The target is a hydrogenase maturation protease, a type of enzyme that trims the large subunit of nickel-iron hydrogenases. The site is made mostly of beta strands, with a few adjoining loops, and mixes charged side chains with glycines and nonpolar surface.

Target sequence: MLIESFLHSLGQPWRRTGADAWGLTLPEVAGWPLDVGLAVRGPAPALLRIQAPVCEPGLLDAADLLHRGRRLVLVRFTTTRAGEVWLQGELPWPVPDPLLLDVALSTLVTAAEDARRLAAVARSGRPLPK

The starting design is a helical minibinder of 85 residues: DDDDEPFLNRFLISFAFLSEEDAKEFLKLVAEAAPSEDLEELKKLLEEAIKNPEALEKIFKFFKKNGKGEEFKKLAKDFLREVRQ

All structures and binding outcomes here are computed predictions, with no measurements behind them. Each variant is made from, and compared with, the best design so far, called the working design. Replacements carry forward only where stated.

## Variant 1: N9V

Binder Asn9, in helix 1, rests against target Gln51 and Trp86. N9V is predicted to make a far tighter binder. Valine keeps both neighbours, so the gain probably comes from placing a nonpolar group where an amide was costly to bury. N9V enters the working design.

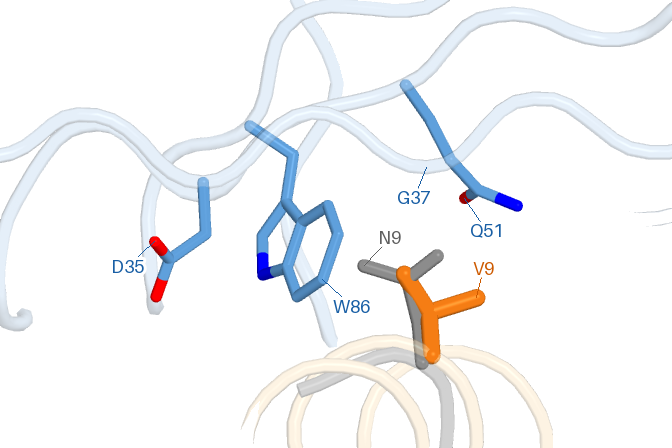
N9V, with the old side chain in gray, the new one in orange, and target Asp35, Gly37, Gln51 and Trp86 in blue. Dashes in these pictures mark polar contacts in a single prediction; the text follows the consensus of the predictions, so the two can differ.

## Variant 2: P6M/N52E

Binder Pro6 lies against target Thr80 and Trp86, while Asn52, in a binder loop, grazes target Thr17 and Gly18. With P6M/N52E, predicted binding falls sharply. Met6 adds target Gln51 and Glu52 hydrogen-bonds to the target's Ala19 backbone, but binder Glu5 loses its hydrogen bond to Gln51. Neither replacement can be blamed alone.

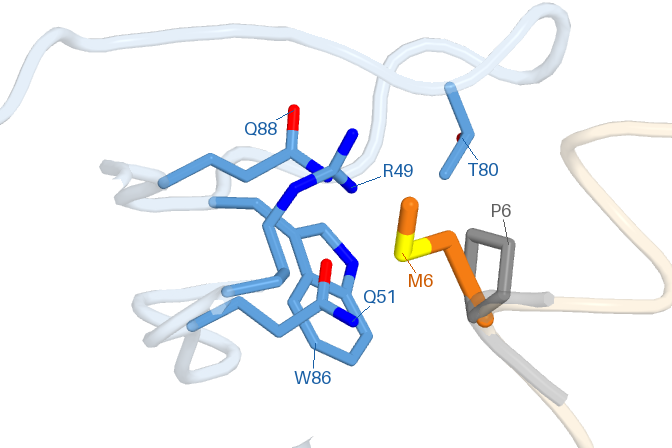
P6M beside target Gln51, Thr80 and Trp86.

## Variant 3: A16G/E54L

Binder Ala16 touches target Arg15. Binder Glu54, in helix 4, lies on target Gly18 and hydrogen-bonds to the backbone of its neighbours Thr17 and Ala19. The variant is modelled as looser than the working design. Gly16 makes a backbone hydrogen bond to Arg15, but Leu54 finds no lasting partner. Both the lost contacts and glycine's weak helix preference may contribute.

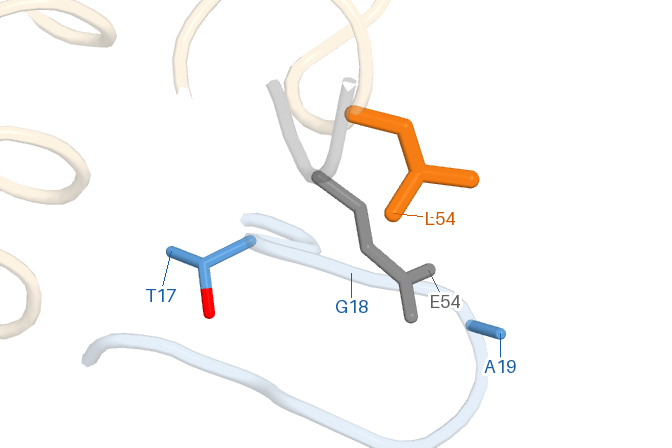
E54L beside target Thr17, Gly18 and Ala19.

## Variant 4: R10I/I13V/S14Q/E40K

Binder Arg10 touches target Pro53 and forms a salt bridge with target Glu84, while binder Ile13 meets target Gly23 and Asp35. Binder Ser14 and Glu40 have no steady partners. Predicted binding is improved, and all four replacements are kept.

Ile10 spreads over target Asp35, Val36, Pro53 and Trp86, Val13 retains only Gly23, and Gln14 hydrogen-bonds to Asp35. Lys40 stays clear, while binder Arg84 gains a salt bridge to Asp35. Broader packing and new partners for Asp35 plausibly outweigh the lost ion pair, though the credit is not separable.

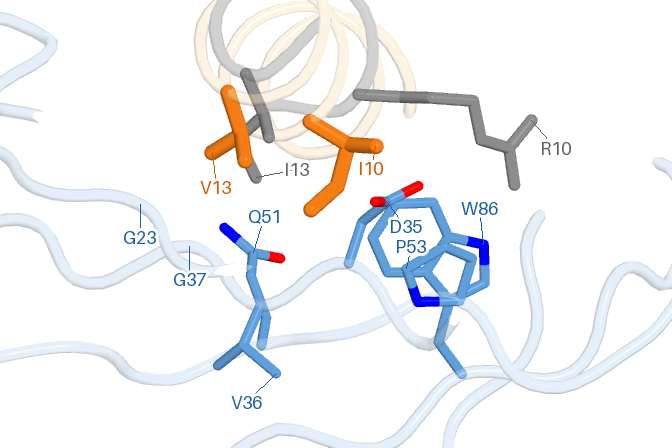
I13V and R10I among target Gly23, Asp35, Val36, Pro53 and Trp86.

## Variant 5: E5L/A16G/E54I/K77L

Binder Glu5 pairs with target Arg41 and Arg49 and hydrogen-bonds to Gln51. Binder Ala16 and Glu54 touch target Arg15 and Gly18 respectively, and binder Lys77 brushes target Glu84. This variant is expected to engage the target far less strongly. It cannot be placed reliably, so its contacts are unknown. Removing the acid beside two arginines is one possible cause.

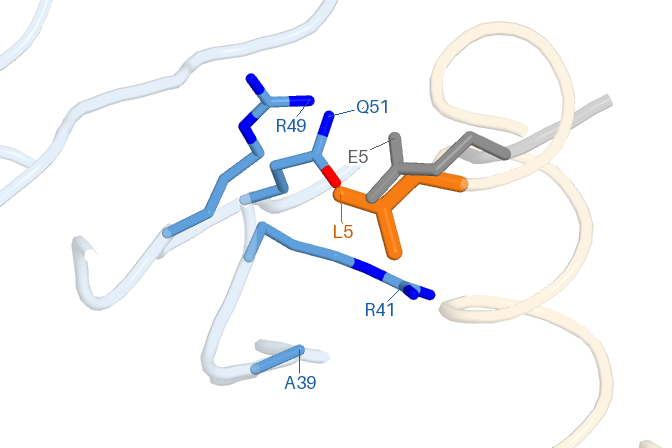
E5L with target Arg41, Arg49 and Gln51.

## Variant 6: P6M/L12A

Binder Pro6 now touches only target Trp86, and binder Leu12 rests on target Thr17. The prediction for P6M/L12A is a gain, and both are kept. Each new residue retains the old partner. Elsewhere, binder Lys77 pairs with target Glu84 and binder Glu54 regains its bond to target Ala19, while binder Glu5 lets go of target Arg49 and Gln51.

Methionine may cover the tryptophan ring better. Yet P6M also appears in variant 2, so its companion replacement or the surrounding sequence seems to matter.

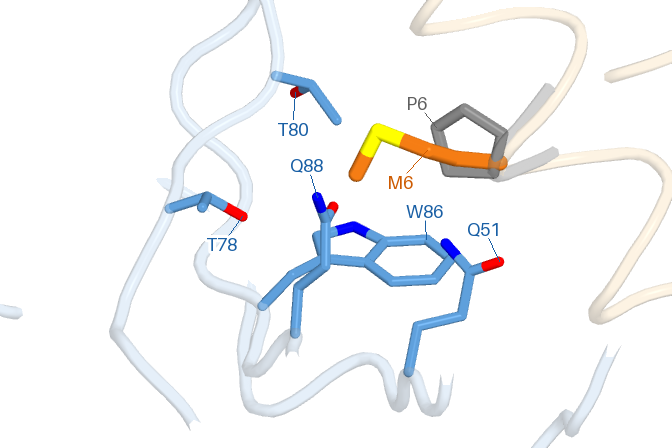
P6M near target Thr78, Thr80, Trp86 and Gln88.

## Variant 7: I10Y/Q14S

Binder Ile10 covers target Asp35, Val36, Pro53 and Trp86, and binder Gln14 hydrogen-bonds to Asp35. I10Y/Q14S is predicted to make a looser binder. Tyr10 misses Val36, and Ser14 hardly reaches Asp35. The ring may fit poorly, and serine is probably too short to preserve the hydrogen bond.

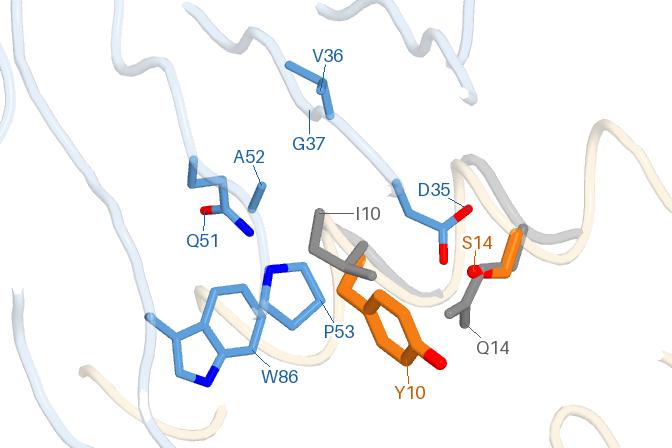
I10Y/Q14S with target Asp35, Val36, Pro53 and Trp86.

## Variant 8: M6Q/F7Y

Binder Met6 lies on target Trp86, which binder Phe7 only skims. With M6Q/F7Y, computed binding goes down. Both new residues touch Trp86 and Tyr7 hydrogen-bonds to target Glu84, but binder Ile10 loses target Val36. The added bond may not repay that loss and the placement of a polar amide against the ring.

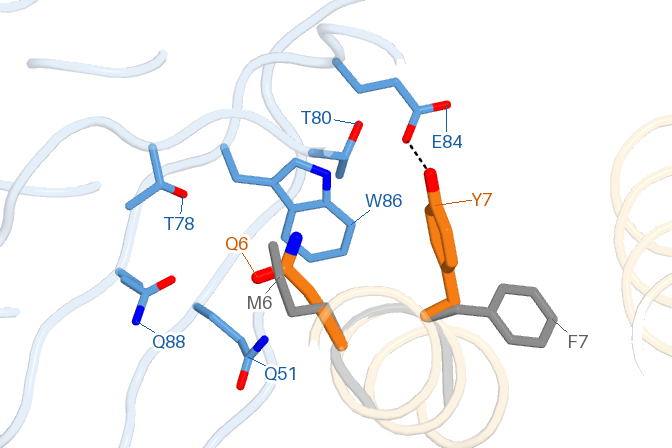
M6Q/F7Y beside target Glu84 and Trp86.

## Variant 9: M6Y/R84Y

Binder Met6 contacts target Trp86, while binder Arg84, in helix 5, touches target Pro33 and pairs with Asp35. The variant is modelled as far looser. Tyr6 hydrogen-bonds to target Thr78 and Gln88, but Tyr84 makes no stable contact, and packing is lost at target Leu24, Asp35 and Val36. The missing salt bridge, or a bulky ring shifting helix 1, could be responsible.

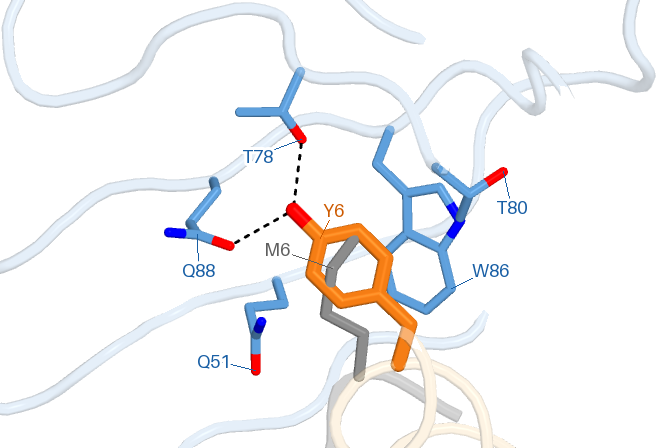
M6Y among target Thr78, Thr80, Trp86 and Gln88.

## Variant 10: D3E

Binder Asp3 touches target Thr80 and hydrogen-bonds to the target's Arg81 backbone. Predicted binding is essentially unchanged by D3E, so aspartate stays. Glu3 keeps both interactions and adds a salt bridge to Arg81. An ion pair at the rim probably earns little because water competes for both charges.

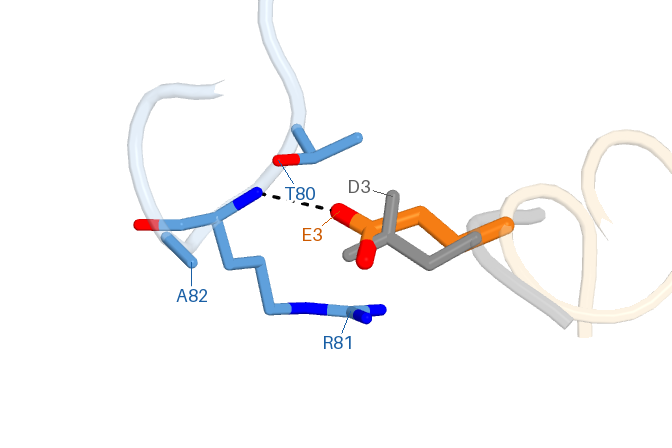
D3E beside target Thr80, Arg81 and Ala82.

## Variant 11: I10P

Binder Ile10 reaches from the middle of helix 1 to target Asp35, Val36, Pro53 and Trp86. The I10P variant is expected to engage far more weakly. Pro10 retains only Pro53 and Trp86, and binder Asp3 loses its contacts. Proline lacks a backbone amide hydrogen, so it likely distorts the helix as well as covering less surface.

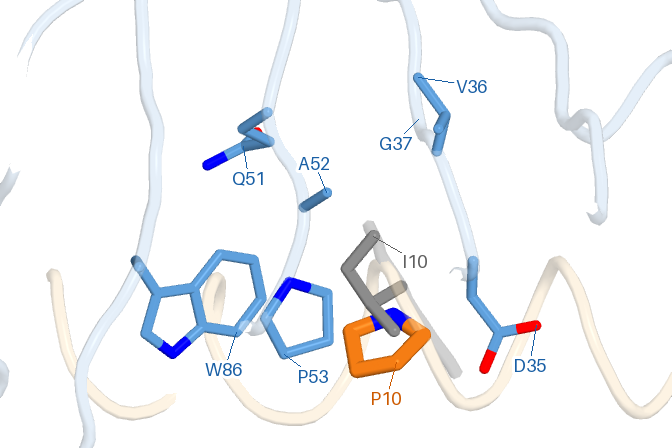
I10P facing target Asp35, Val36, Pro53 and Trp86.

## Variant 12: V13I

Binder Val13 sits on target Gly23 and Leu24. The prediction for V13I is a large loss. Ile13 trades Leu24 for target Asp35 and Val36, the very residues that binder Ile10 now loses. One extra carbon appears to crowd the neighbour a helical turn away, suggesting that these two positions share limited space.

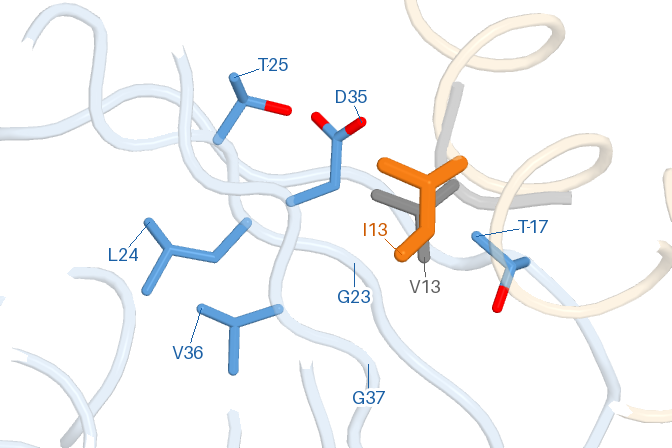
V13I among target Gly23, Leu24, Asp35 and Val36.

## Variant 13: F7Y/I10Y

Binder Phe7 grazes target Trp86, while binder Ile10 spans target Asp35, Val36, Pro53 and Trp86. With both replaced by tyrosine, predicted binding drops steeply. Tyr7 again bonds to target Glu84, but Tyr10 misses Asp35 and Val36, and binder Ala12 and Phe17 lose target Thr17 and Leu24 respectively. As in variant 7, a flat ring may substitute poorly for branched isoleucine.

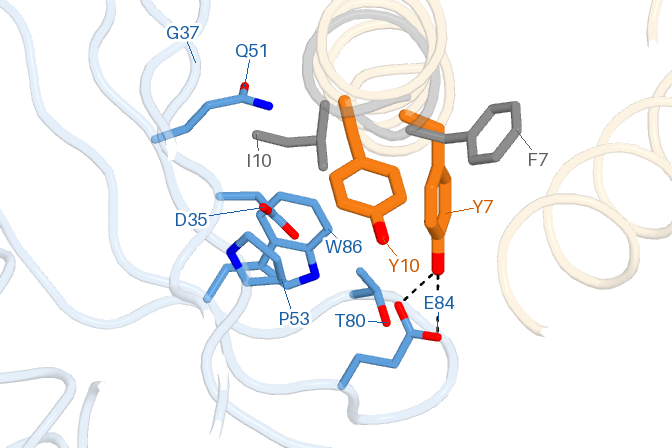
F7Y/I10Y with target Asp35, Pro53, Glu84 and Trp86.

## Variant 14: A16N

Binder Ala16 presents its methyl group to target Arg15. A16N is modelled as far looser than the working design. Asn16 still touches Arg15, so the contacts do not explain the result. Greater bulk, the cost of burying an amide or a weaker helix preference might.

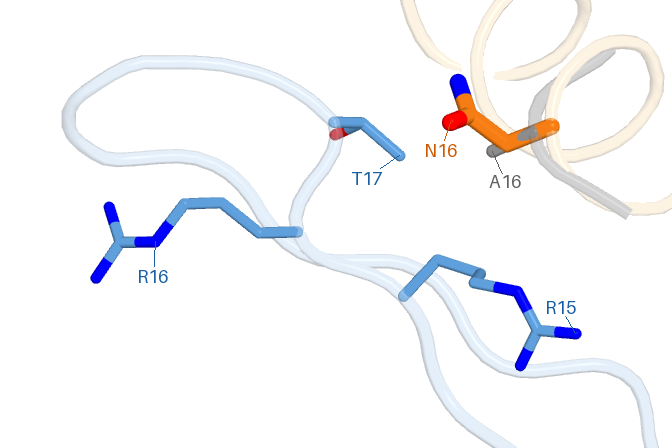
A16N beside target Arg15, Arg16 and Thr17.

## Variant 15: E54S

Binder Glu54 lies on target Gly18 and bonds to the target's Ala19 backbone. Computed binding is about the same with E54S, and glutamate stays. Ser54 instead forms a backbone-to-backbone hydrogen bond with target Thr17. One polar link to this stretch can apparently stand in for another.

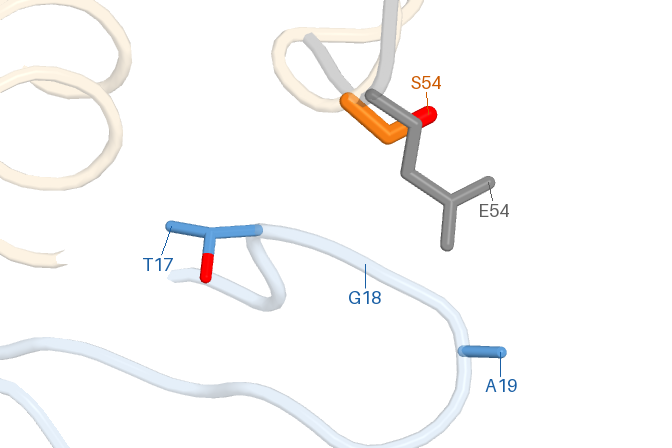
E54S near target Thr17, Gly18 and Ala19.

## Variant 16: M6F/V13I/E54R/K77E

Binder Met6 meets target Trp86, and binder Val13 meets target Gly23 and Leu24. Binder Glu54 contacts target Gly18 and Ala19, and binder Lys77 pairs with target Glu84. The variant is expected to bind much less strongly.

Phe6 adds target Thr80, Arg54 touches only Ala19, and Glu77 forfeits the salt bridge. Ile13 reaches target Asp35 while binder Ile10 loses Asp35 and Val36. This echoes variant 12, so V13I could account for much of the decline.

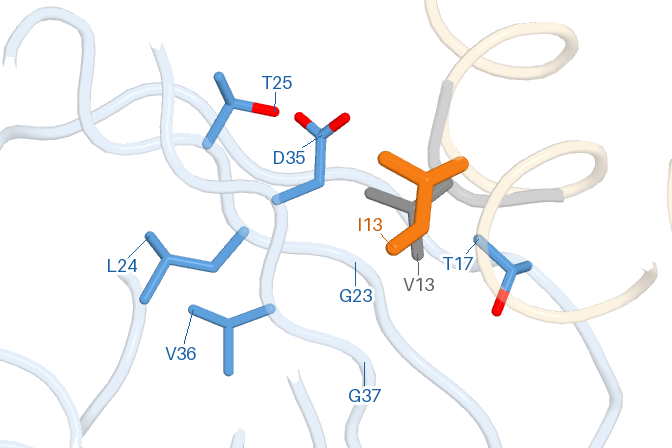
V13I facing target Gly23, Leu24, Asp35 and Val36.

## Variant 17: Q14R

Binder Gln14 leans on target Asp35 and hydrogen-bonds to it. The prediction for Q14R is a loss. Arg14 forms a salt bridge with Asp35, but binder Ile10 slips off target Val36. Since binder Arg84 already pairs with that acid, a second arginine may add little while disturbing the packing.

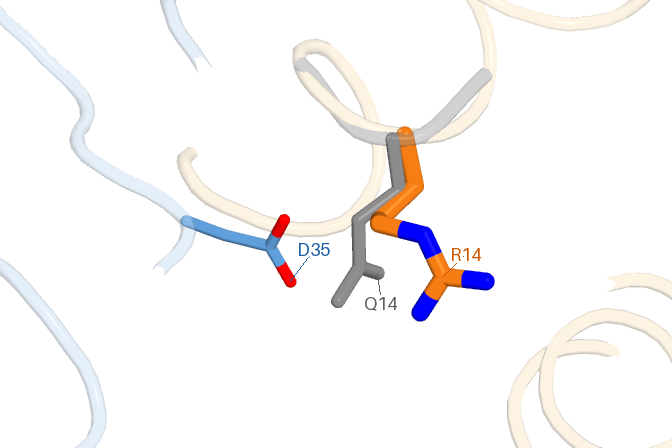
Q14R beside target Asp35.

## Variant 18: D3S/E5Q/A12N/E54Q

Binder Asp3 contacts target Thr80 and Arg81, and binder Glu5 pairs with target Arg41. Binder Ala12 and Glu54 together cover target Thr17 to Ala19. These replacements are predicted to make a far looser binder. Ser3 disengages, Gln5 and Asn12 make only glancing contact, and Gln54 keeps just target Gly18. Binder Ile10 also loses target Asp35 and Val36. Weakening several peripheral contacts together may unseat the centre.

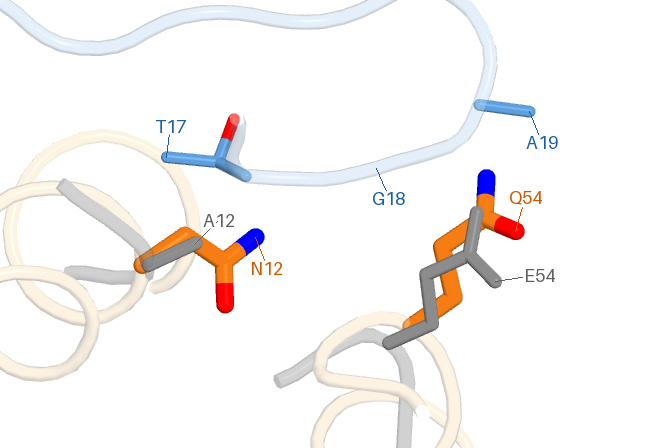
E54Q and A12N with target Thr17, Gly18 and Ala19.

## Variant 19: D3H/F7Y/Q14H/A16D

Binder Asp3 contacts target Thr80 and Arg81, and binder Phe7 skims target Trp86. Binder Gln14 and Ala16 meet target Asp35 and Arg15 respectively. With these four replacements, predicted binding falls sharply. No dependable arrangement of the complex emerges, so no new contacts can be described. A16D is a suspect, given the result for similarly sized asparagine, but it is not tested alone.

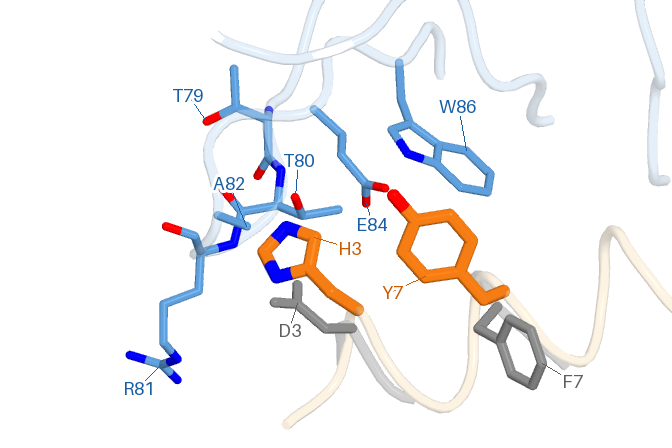
D3H and F7Y, laid onto the working design's pose, near target Thr80, Arg81, Glu84 and Trp86.

## What the target wants

The best design is variant 6, which carries P6M/N9V/R10I/L12A/I13V/S14Q/E40K. It is predicted to bind far better than the starting design, with a confidently modelled interface.

Final sequence: DDDDEMFLVIFAVQFAFLSEEDAKEFLKLVAEAAPSEDLKELKKLLEEAIKNPEALEKIFKFFKKNGKGEEFKKLAKDFLREVRQ

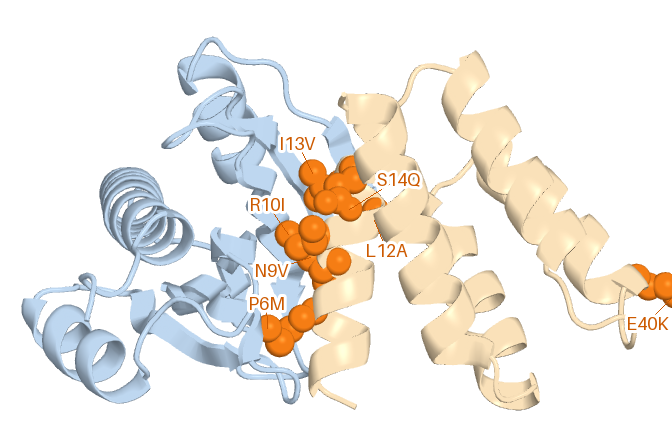
The final complex, with the target in pale blue, the binder in pale orange and side chains that differ from the start as orange spheres.

The predictions favor a first helix that lays modestly sized nonpolar side chains across the target's strands. Binder Val9, the only gain isolated to one replacement, sits on target Gly37 and Gln51. Binder Ile10 covers target Asp35, Val36, Pro53 and Trp86, with the smaller Val13 apparently leaving it room. Binder Met6 lies on target Trp86, and binder Ala12 and Ala16 fit against target Thr17 and Arg15. Binder Phe17, never varied, covers target Pro13 to Arg15 and Leu24.

Around this core, the favored design supplies polar partners: binder Gln14 and Arg84 for target Asp35, binder Glu5 for target Arg41, and binder Lys77 for target Glu84. Binder position 3 accepts either acid, and position 54 accepts glutamate or serine.

The predictions argue against proline at binder position 10, isoleucine at 13, arginine at 14 and asparagine at 16. Tyrosine at 7 or 10, glycine at 16 and removal of the acid at 5 also look unfavorable, though they are seen only in combinations. An added hydrogen bond or salt bridge is not expected to help when it comes at the expense of packing around binder Ile10.